Designing a minibinder against the acetyltransferase NatA

The chemical problem at this site on NatA, an N-terminal acetyltransferase, was how to cover a helical surface that mixed greasy methionine, leucine and phenylalanine side chains with charged and polar groups. Burying hydrocarbon generally pays, but a polar group stripped of its water needs a new partner. All the structures and binding effects below came from computation, and none was measured.

Target sequence: MNIRNARPEDLMNMQHCNLLCLPENYQMKYYFSHGLSWPQLSYVAEDENGKIVGYVLAKMEEGPHNVRHGHITSLAVKRSHRRLGLAQKLVDQACGAMIENFNAKYVSLHVRKSNRAALRLYSNTLNFQISKVEPKYYTDGEDAYTMKRDLTQMADEVRVLQKKARKDMPNE

Starting binder, 84 residues: MKKIKFDFKDGKIQELKEETDKYTLTLRTEPEPSGNGRYDERLILEIKAKKDKEFSFDLDVKKSQLKRGFEYMLAWGRYKAKRL

Modelled complex:
């Protein structure tokens, strides 16, 4: 199983992993927008044959007080490949990129209030916490939870690793 | 057999055209028409296939996004062309 940055040819297969009920051209403009504006932040999981079995689509947003943060727009893992830790690997890779490329302090997402499996995944496995209820967020009138994960500890770990790398390559 | 043609003006790619026995795919650029500075270029994908089947798609991009936008539109265009 391999996690790598998304490439242009992956977008069609990412769409197949995601069961969004949107017109195809609208979905593709959405995927292209992410890949053009934040090429560093989207990742795919592929099997040993190179088939896409999961993905994360992420972007940057400006939050309150002009604090930049990441946002996970879509996360999907094929049912046949669930319970292998792929969602965690995909999210952690995207979060690392948010820290390294954009100095993100936290990451957010929206999840349907009724989606118990996603709530357990984000809360228990991925260390997100419910931050807010967004009333009637979805077009069918369902509320969303806004969930957030603090990235400051992960950012500190990245900073320590960067300092070690600089000491191992002294300036001449 | 595929025929691929690039058209260059002032050292820049202006159009990519891919012809096969089944379809013609054209990918080209125009200045973004609003002029409001939000985007710089409009990428235009057009596909003409047998039995007058057609598909078109466009995407507005900044100048810095032009190369990657071309790659995305070409991959998407080839996917659509096979399914017309």
């Amino acid at each position: 199983m391999n996690i790598r940055n998304a490439r242009p040819e992956d977008l069609m297969n990412m769409q197949h992993c995601n069961l969004l009920c949107l017109p195809e051209n609208y979905q593709m403009k959405y995927y292209f927008s992410h890949g053009l504006s934040w090429p560093q932040l989207s990742y795919v999981a592929e099997d040993e044959n190179g088939k896409i079995v999961g993905y994360v689509l992420a972007k940057m947003e400006e939050g309150p007080h002009n604090v930049r943060h990441g946002h996970i727009t879509s996360l999907a893992v094929k049912r046949s490949h669930r319970r292998l830790g792929l969602a965690q690997k995909l999210v952690d890779q995207a979060c690392g990129a948010m820290i390294e490329n954009f100095n993100a302090k936290y990451v957010s997402l929206h999840v349907r209030k009724s989606n118990r499996a996603a709530l357990r995944l984000y809360s228990n496995t991925l260390n997100f916490q419910i931050s807010k209820v967004e009333p009637k967020y979805y077009t069918d009138g369902e509320d969303a939870y806004t969930m957030k994960r603090d990235l400051t500890q992960m950012a500190d770990e990245v900073r320590v690793l960067q300092k070690k790398a600089r000491k191992d390559m002294p300036n001449e | 057999m595929k025929k691929i043609k690039f058209d260059f003006k002032d050292g820049k790619i202006q159009e990519l055209k891919e012809e096969t026995d089944k379809y013609t795919l054209t990918l080209r650029t125009e200045p973004e028409p609003s002029g409001n500075g939000r985007y710089d270029e409009r990428l235009i994908l057009e596909i003409k296939a047998k039995k007058d089947k057609e598909f078109s798609f466009d995407l507005d991009v900044k100048k810095s996004q032009l190369k990657r936008g071309f790659e995305y539109m070409l991959a998407w265009g080839r996917y659509k062309a096979k399914r017309l």

The starting binder used its fourth strand and its helix. On the strand, F55, F57 and L59 lay across the target from N25 to L36. On the helix, Q65, R68, Y72, M73, W76, Y79 and K80 covered a surface that included target P8, M12, E24, F32 and L36. Each candidate was built on the best design so far, the baseline, and its substitutions were carried forward only if it improved on that design.

1. Seemingly, the W76R candidate's predicted affinity was far lower than the baseline's. The binder's tryptophan had reached from the helix to target M12, E24, M28 and F32, whereas the arginine version could not be placed with confidence. Arginine may have been a poor match for that largely nonpolar patch, even with a glutamate nearby.

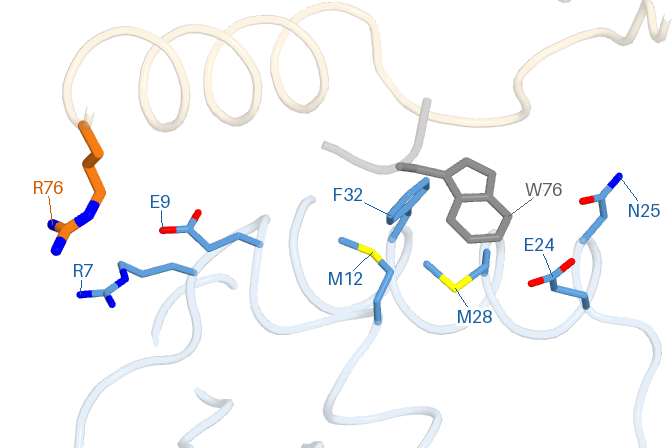
W76R laid onto the earlier design's pose, with the old side chain gray, the new one orange and target residues, including M12, E24, M28 and F32, blue. Here and below, any dashes link polar atoms that lie close in one sampled model; the text counts only contacts that most of the models share.

2. The modeling suggested that S56D with W76H greatly loosened binding relative to the baseline. Binder S56, on the strand, had only grazed target N25, and no reliable pose emerged after the substitutions. I suspected the histidine, since it replaced the better-connected residue, but the pair could not be separated.

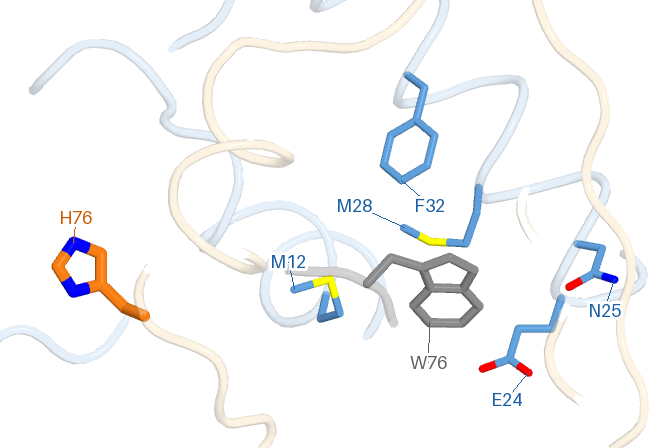
W76H laid onto the earlier design's pose, near target M12, E24, M28 and F32.

3. The way I read it, K2S with K80M made little difference to predicted binding. Binder position 2 sat in a loop and had no lasting contact with the target in either form. On the helix, methionine gave up the salt bridge from K80 to target E24. That bridge was probably worth little, as is common when water competes for an ion pair.

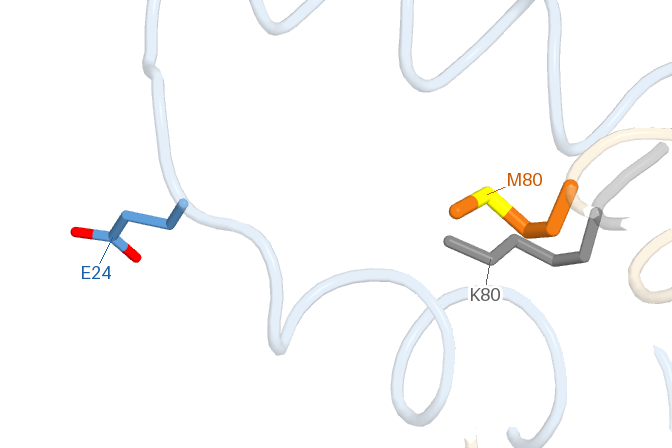
K80M beside target E24.

4. The Y79D candidate's computed affinity appeared about the same as the baseline's. Aspartate at this helix position still rested on target M12 but lost the tyrosine's hydrogen bond to target H16, while binder Q65 gained one to target S37. Either the ring contributed little or the changes offset each other.

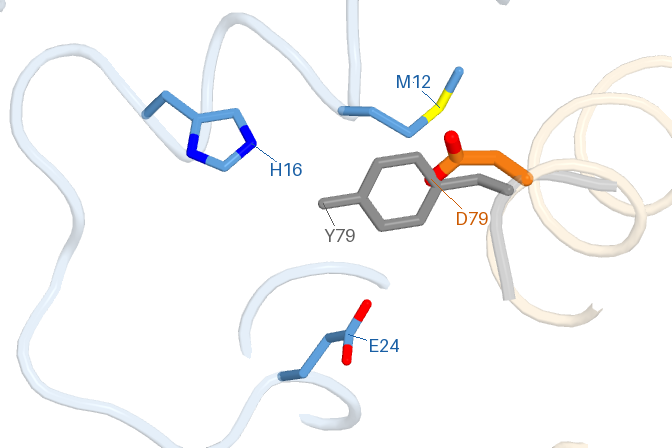
Y79D with target M12, H16 and E24.

5. The prediction for F57K with L59E was much looser binding than the baseline's. On the binder strand, F57 had lain against target N25, M28, K29 and F32, and L59 against target F32 and L36. The charged pair gave no trustworthy complex. Putting charges over that hydrocarbon was the likely cost, though neither substitution could be blamed alone.

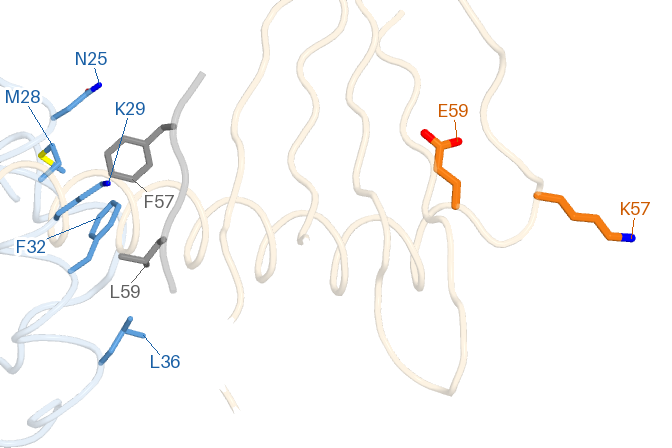
F57K and L59E laid onto the earlier design's pose, facing target M28, K29, F32 and L36.

6. As I saw it, W76V was a predicted loss for binding. The binder no longer docked convincingly. A short, branched valine probably could not span target M12, M28 and F32 as tryptophan had, and it is also a relatively poor helix former.

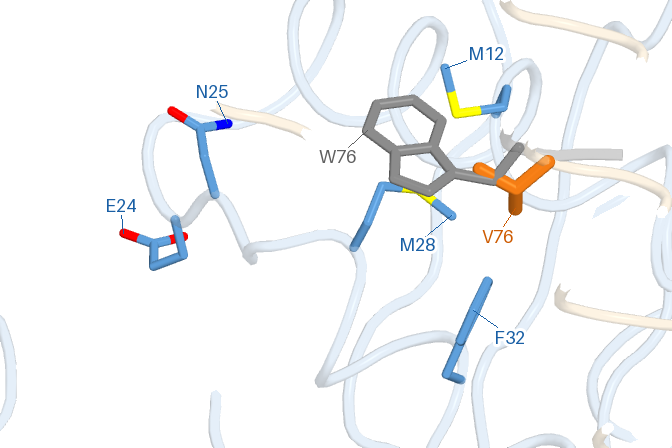
W76V with target M12, E24, M28 and F32.

7. Seemingly, the G69D candidate had lower predicted affinity than the baseline. Binder G69, in the helix, had only brushed target L36, yet aspartate left the binding position uncertain. A glycine with little contact can mark a close approach between two chains, so there may have been no room for a side chain.

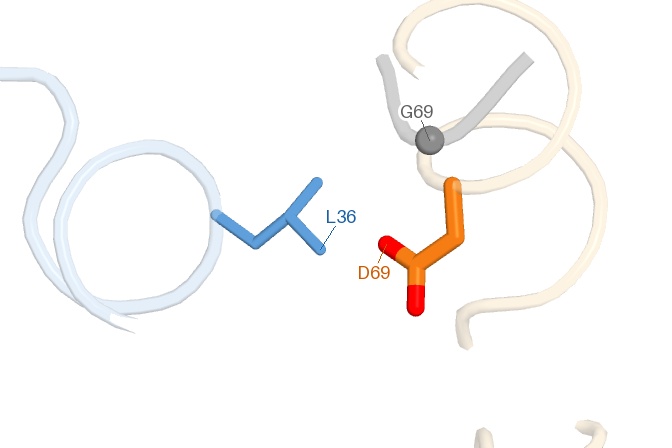
G69D beside target L36.

8. The modeled complex suggested that R68D with M73L left binding essentially unchanged. On the binder helix, R68 had leaned on target L36 and P39, whereas aspartate just skimmed L36. Leucine at 73 kept methionine's contact with target F32, plausibly because one medium-sized hydrophobic residue could stand in for another.

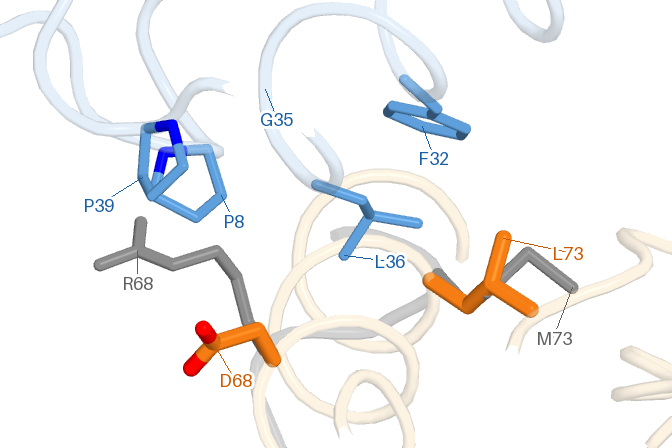
R68D and M73L with target F32, L36 and P39.

9. To my eye, G69V was a large loss in the predictions. Glycine's light touch on target L36 gave way to a complex with no dependable arrangement. Since both a charged and a nonpolar replacement had fared badly, crowding looked a better explanation than charge alone.

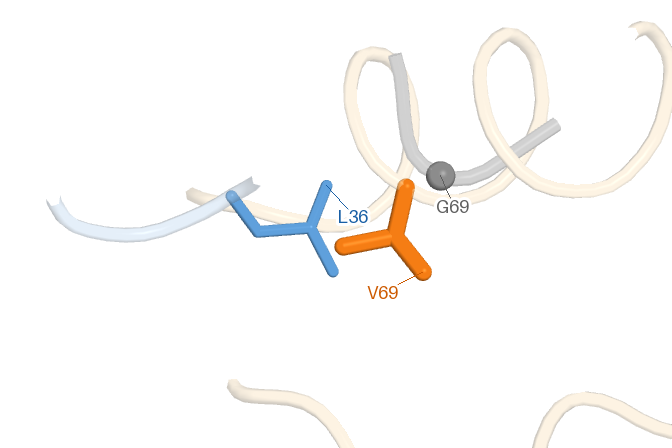
G69V beside target L36.

10. The L59Y candidate's computed affinity came out far higher than the baseline's. Tyrosine on the strand kept leucine's contacts with target F32 and L36, reached target K29 and hydrogen-bonded to the backbone of target S33. Its ring and hydroxyl apparently suited a greasy patch with a polar edge. Elsewhere, the backbone of binder D58 gained a hydrogen bond to target K29, and binder A75 settled against target P8. Binder F55 and F57 let go of target N25, and binder Q65 stopped packing against target L36. This candidate became the baseline.

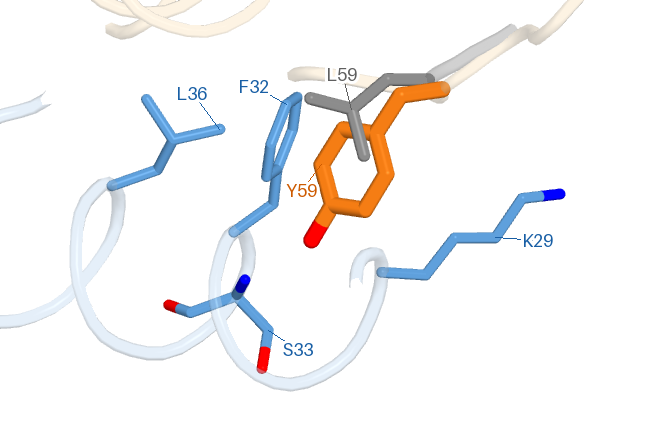
L59Y with target K29, F32, S33 and L36.

11. The modeling suggested that M73Q with A75L loosened binding sharply compared with the new baseline. In the binder helix, M73 had touched target F32, and A75 had sat against target P8 and E9. No credible pose remained. A polar amide beside the phenylalanine, excess bulk at 75, or both could have been responsible.

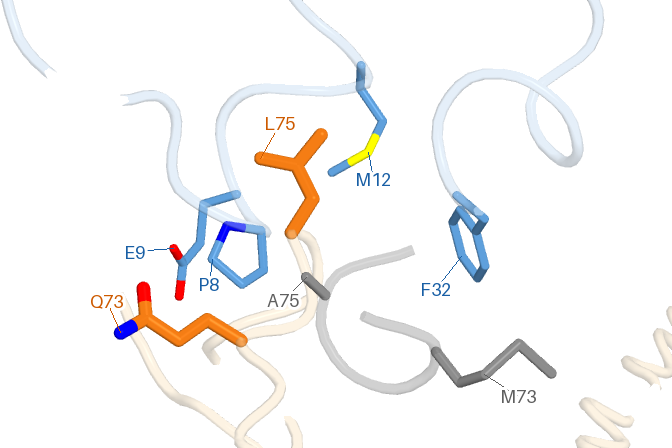
M73Q and A75L laid onto the earlier design's pose, near target P8, E9 and F32.

12. The way I saw it, W76E with Y79E was close to a non-event for predicted binding. On the helix, E76 kept target M12 and M28 but lost F32, and E79 stayed on target M12. Binder V61 picked up target F32 and L36, and binder Q65 regained L36. Meanwhile, binder F57 left target K29 and F32, and binder D58 lost its backbone hydrogen bond. The rearrangement may have compensated for the missing tryptophan, so an aromatic at 76 did not look indispensable in this background.

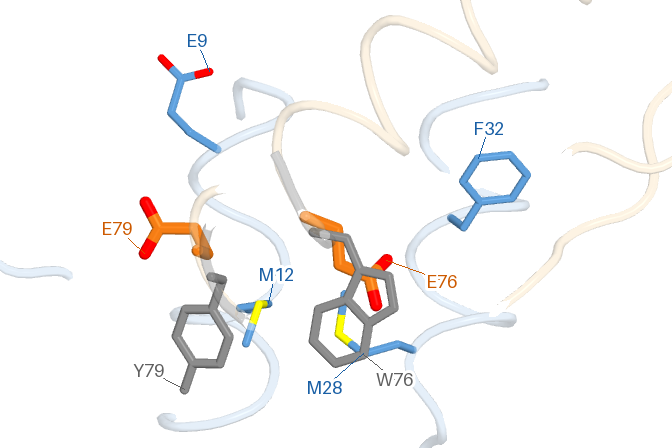
W76E and Y79E with target E9, M12, M28 and F32.

13. Apparently, the candidate with F57W and Y72L had lower computed affinity than the baseline. Tryptophan on the strand retained target K29 and F32 and added M28. Leucine on the helix kept target P8, F32, G35 and L36 but lost L11 and the hydrogen bond to the G35 backbone. Binder R68 bonded to that backbone instead and left target P39, while binder D58 lost its hydrogen bond and salt bridge to target K29. The missing reach and hydroxyl at 72 offered one explanation, but the larger ring at 57 could also have disturbed the strand.

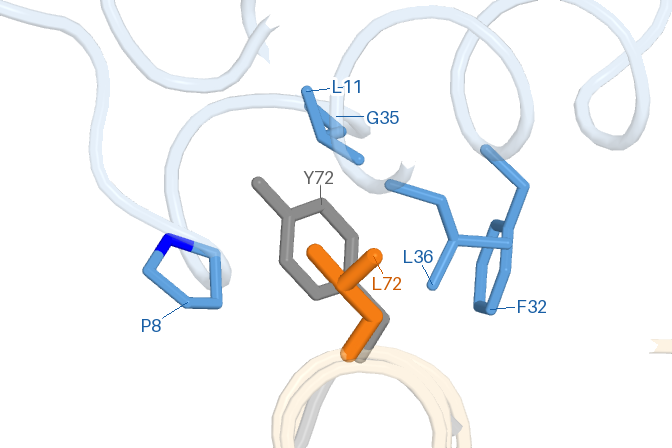
Y72L with target P8, L11, F32, G35 and L36.

14. The modeled complex pointed to much weaker binding for F57L with Y79F than for the baseline. Leucine at 57 stayed on target K29 but traded target F32 for N25, while phenylalanine at 79 met target M12 as tyrosine had. Given the earlier tolerance at 79, I suspected the lost ring contact with F32, although F57L was not tested alone.

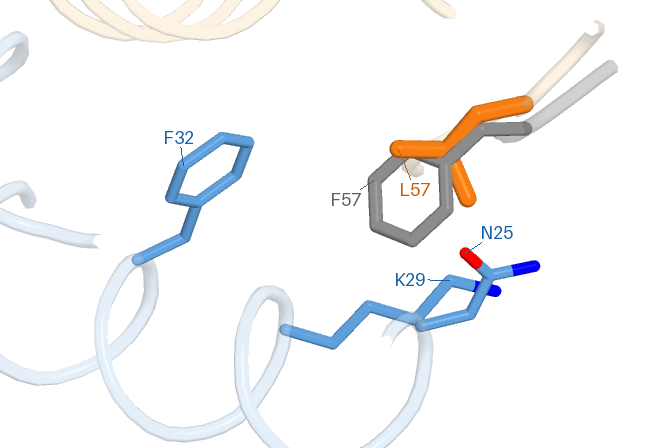
F57L with target N25, K29 and F32.

15. I read Y59D as a heavy predicted loss for binding. The binder's tyrosine had covered target K29, F32 and L36 and bonded to the S33 backbone, and with aspartate the complex had no clear geometry. A short carboxylate presumably could neither cover that nonpolar surface nor donate a hydrogen bond as the hydroxyl could.

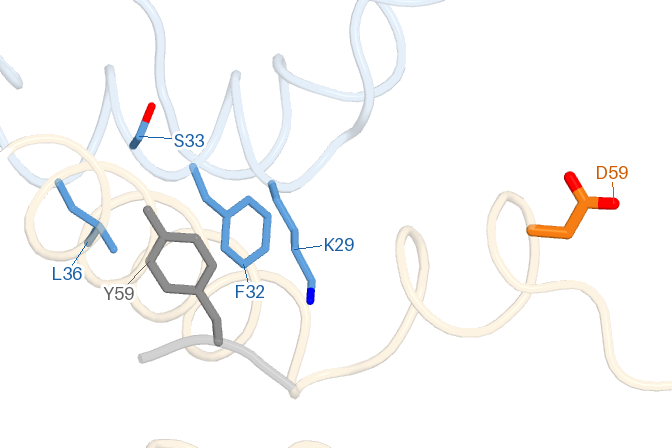
Y59D laid onto the earlier design's pose, facing target K29, F32, S33 and L36.

16. Seemingly, the candidate with T24I and W76Y had higher predicted affinity than the baseline. Binder position 24, on the second strand, made no persistent target contact before or after, and Y76 met target M12, M28 and F32 just as tryptophan had. The contacts therefore did not explain the gain or show which substitution supplied it. Both were carried into the new baseline alongside L59Y.

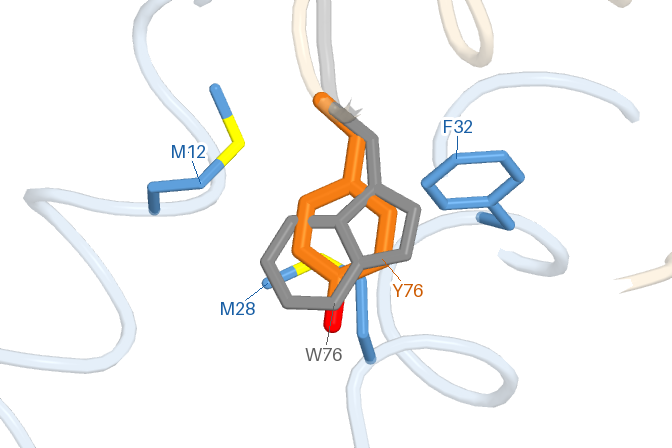
W76Y with target M12, M28 and F32.

17. The modeled complex suggested that F6I with Y79E did not appreciably change binding from that baseline. Binder position 6, in a loop, had no stable target contact either way. Glutamate at 79 shifted from target M12 to E9, and binder K80 moved onto M12, perhaps making up for it. Binder Q65 and R68 gained hydrogen bonds to target S37 and the L36 backbone, respectively, while the backbone of binder D58 lost its bond to target K29.

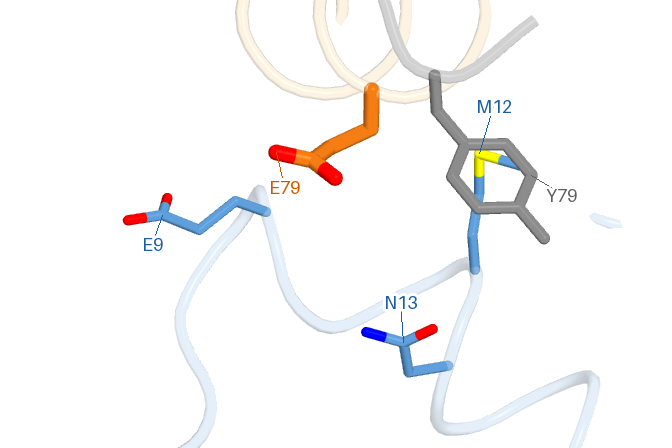
Y79E with target E9, M12 and N13.

18. As I saw it, D7E with Y79D was roughly neutral for predicted binding. Binder loop position 7 made no sustained contact as either residue, and D79 remained against target M12. Binder Q65, R68, K80 and D58 changed contacts as in the preceding candidate. Again, position 79 appeared to need no ring.

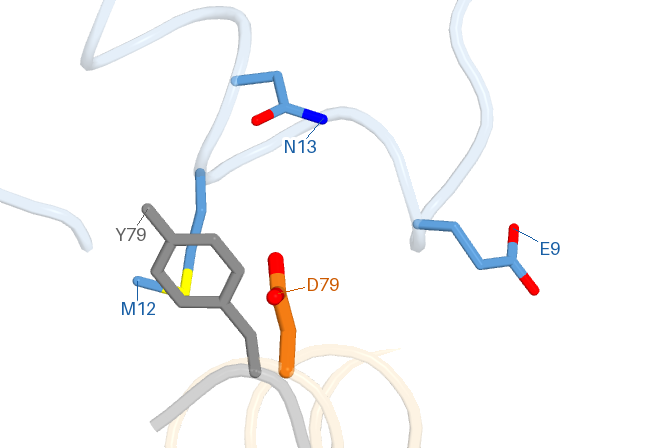
Y79D with target E9, M12 and N13.

The best design overall was candidate 16, carrying T24I, L59Y and W76Y. It was predicted to bind far better than the starting binder, and its interface was modeled with confidence.

Final sequence: MKKIKFDFKDGKIQELKEETDKYILTLRTEPEPSGNGRYDERLILEIKAKKDKEFSFDYDVKKSQLKRGFEYMLAYGRYKAKRL

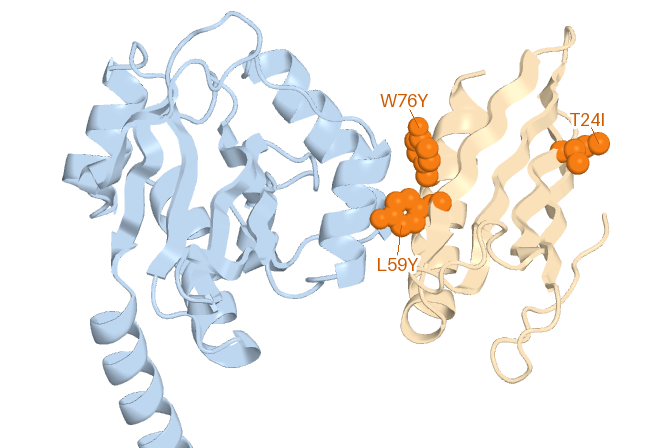
The whole final complex, with the target pale blue, the binder pale orange and the side chains changed by T24I, L59Y and W76Y as orange spheres.

The predictions favored a binder that covered target M12, M28, F32 and L36 with aromatic rings and offered hydrogen bonds to the backbone nearby. The clearest preference was tyrosine at binder position 59, which bonded to target S33. Binder Y72 did a similar job at target G35, and binder F57 covered target M28, K29 and F32, though the case for keeping those two rested on paired substitutions. Beside them, binder D58 paired with target K29. At binder position 76, tyrosine was favored in combination with T24I. Position 73 accepted methionine or leucine, and position 69 did best as glycine. Binder positions 68, 79 and 80 were forgiving of the replacements tried.

The predictions disfavored an acid at binder position 59, added bulk at 69, and arginine or valine at 76. With less certainty, because they came in pairs, they also argued against lysine, leucine or tryptophan at 57, leucine at 72 or 75, glutamine at 73 and histidine at 76.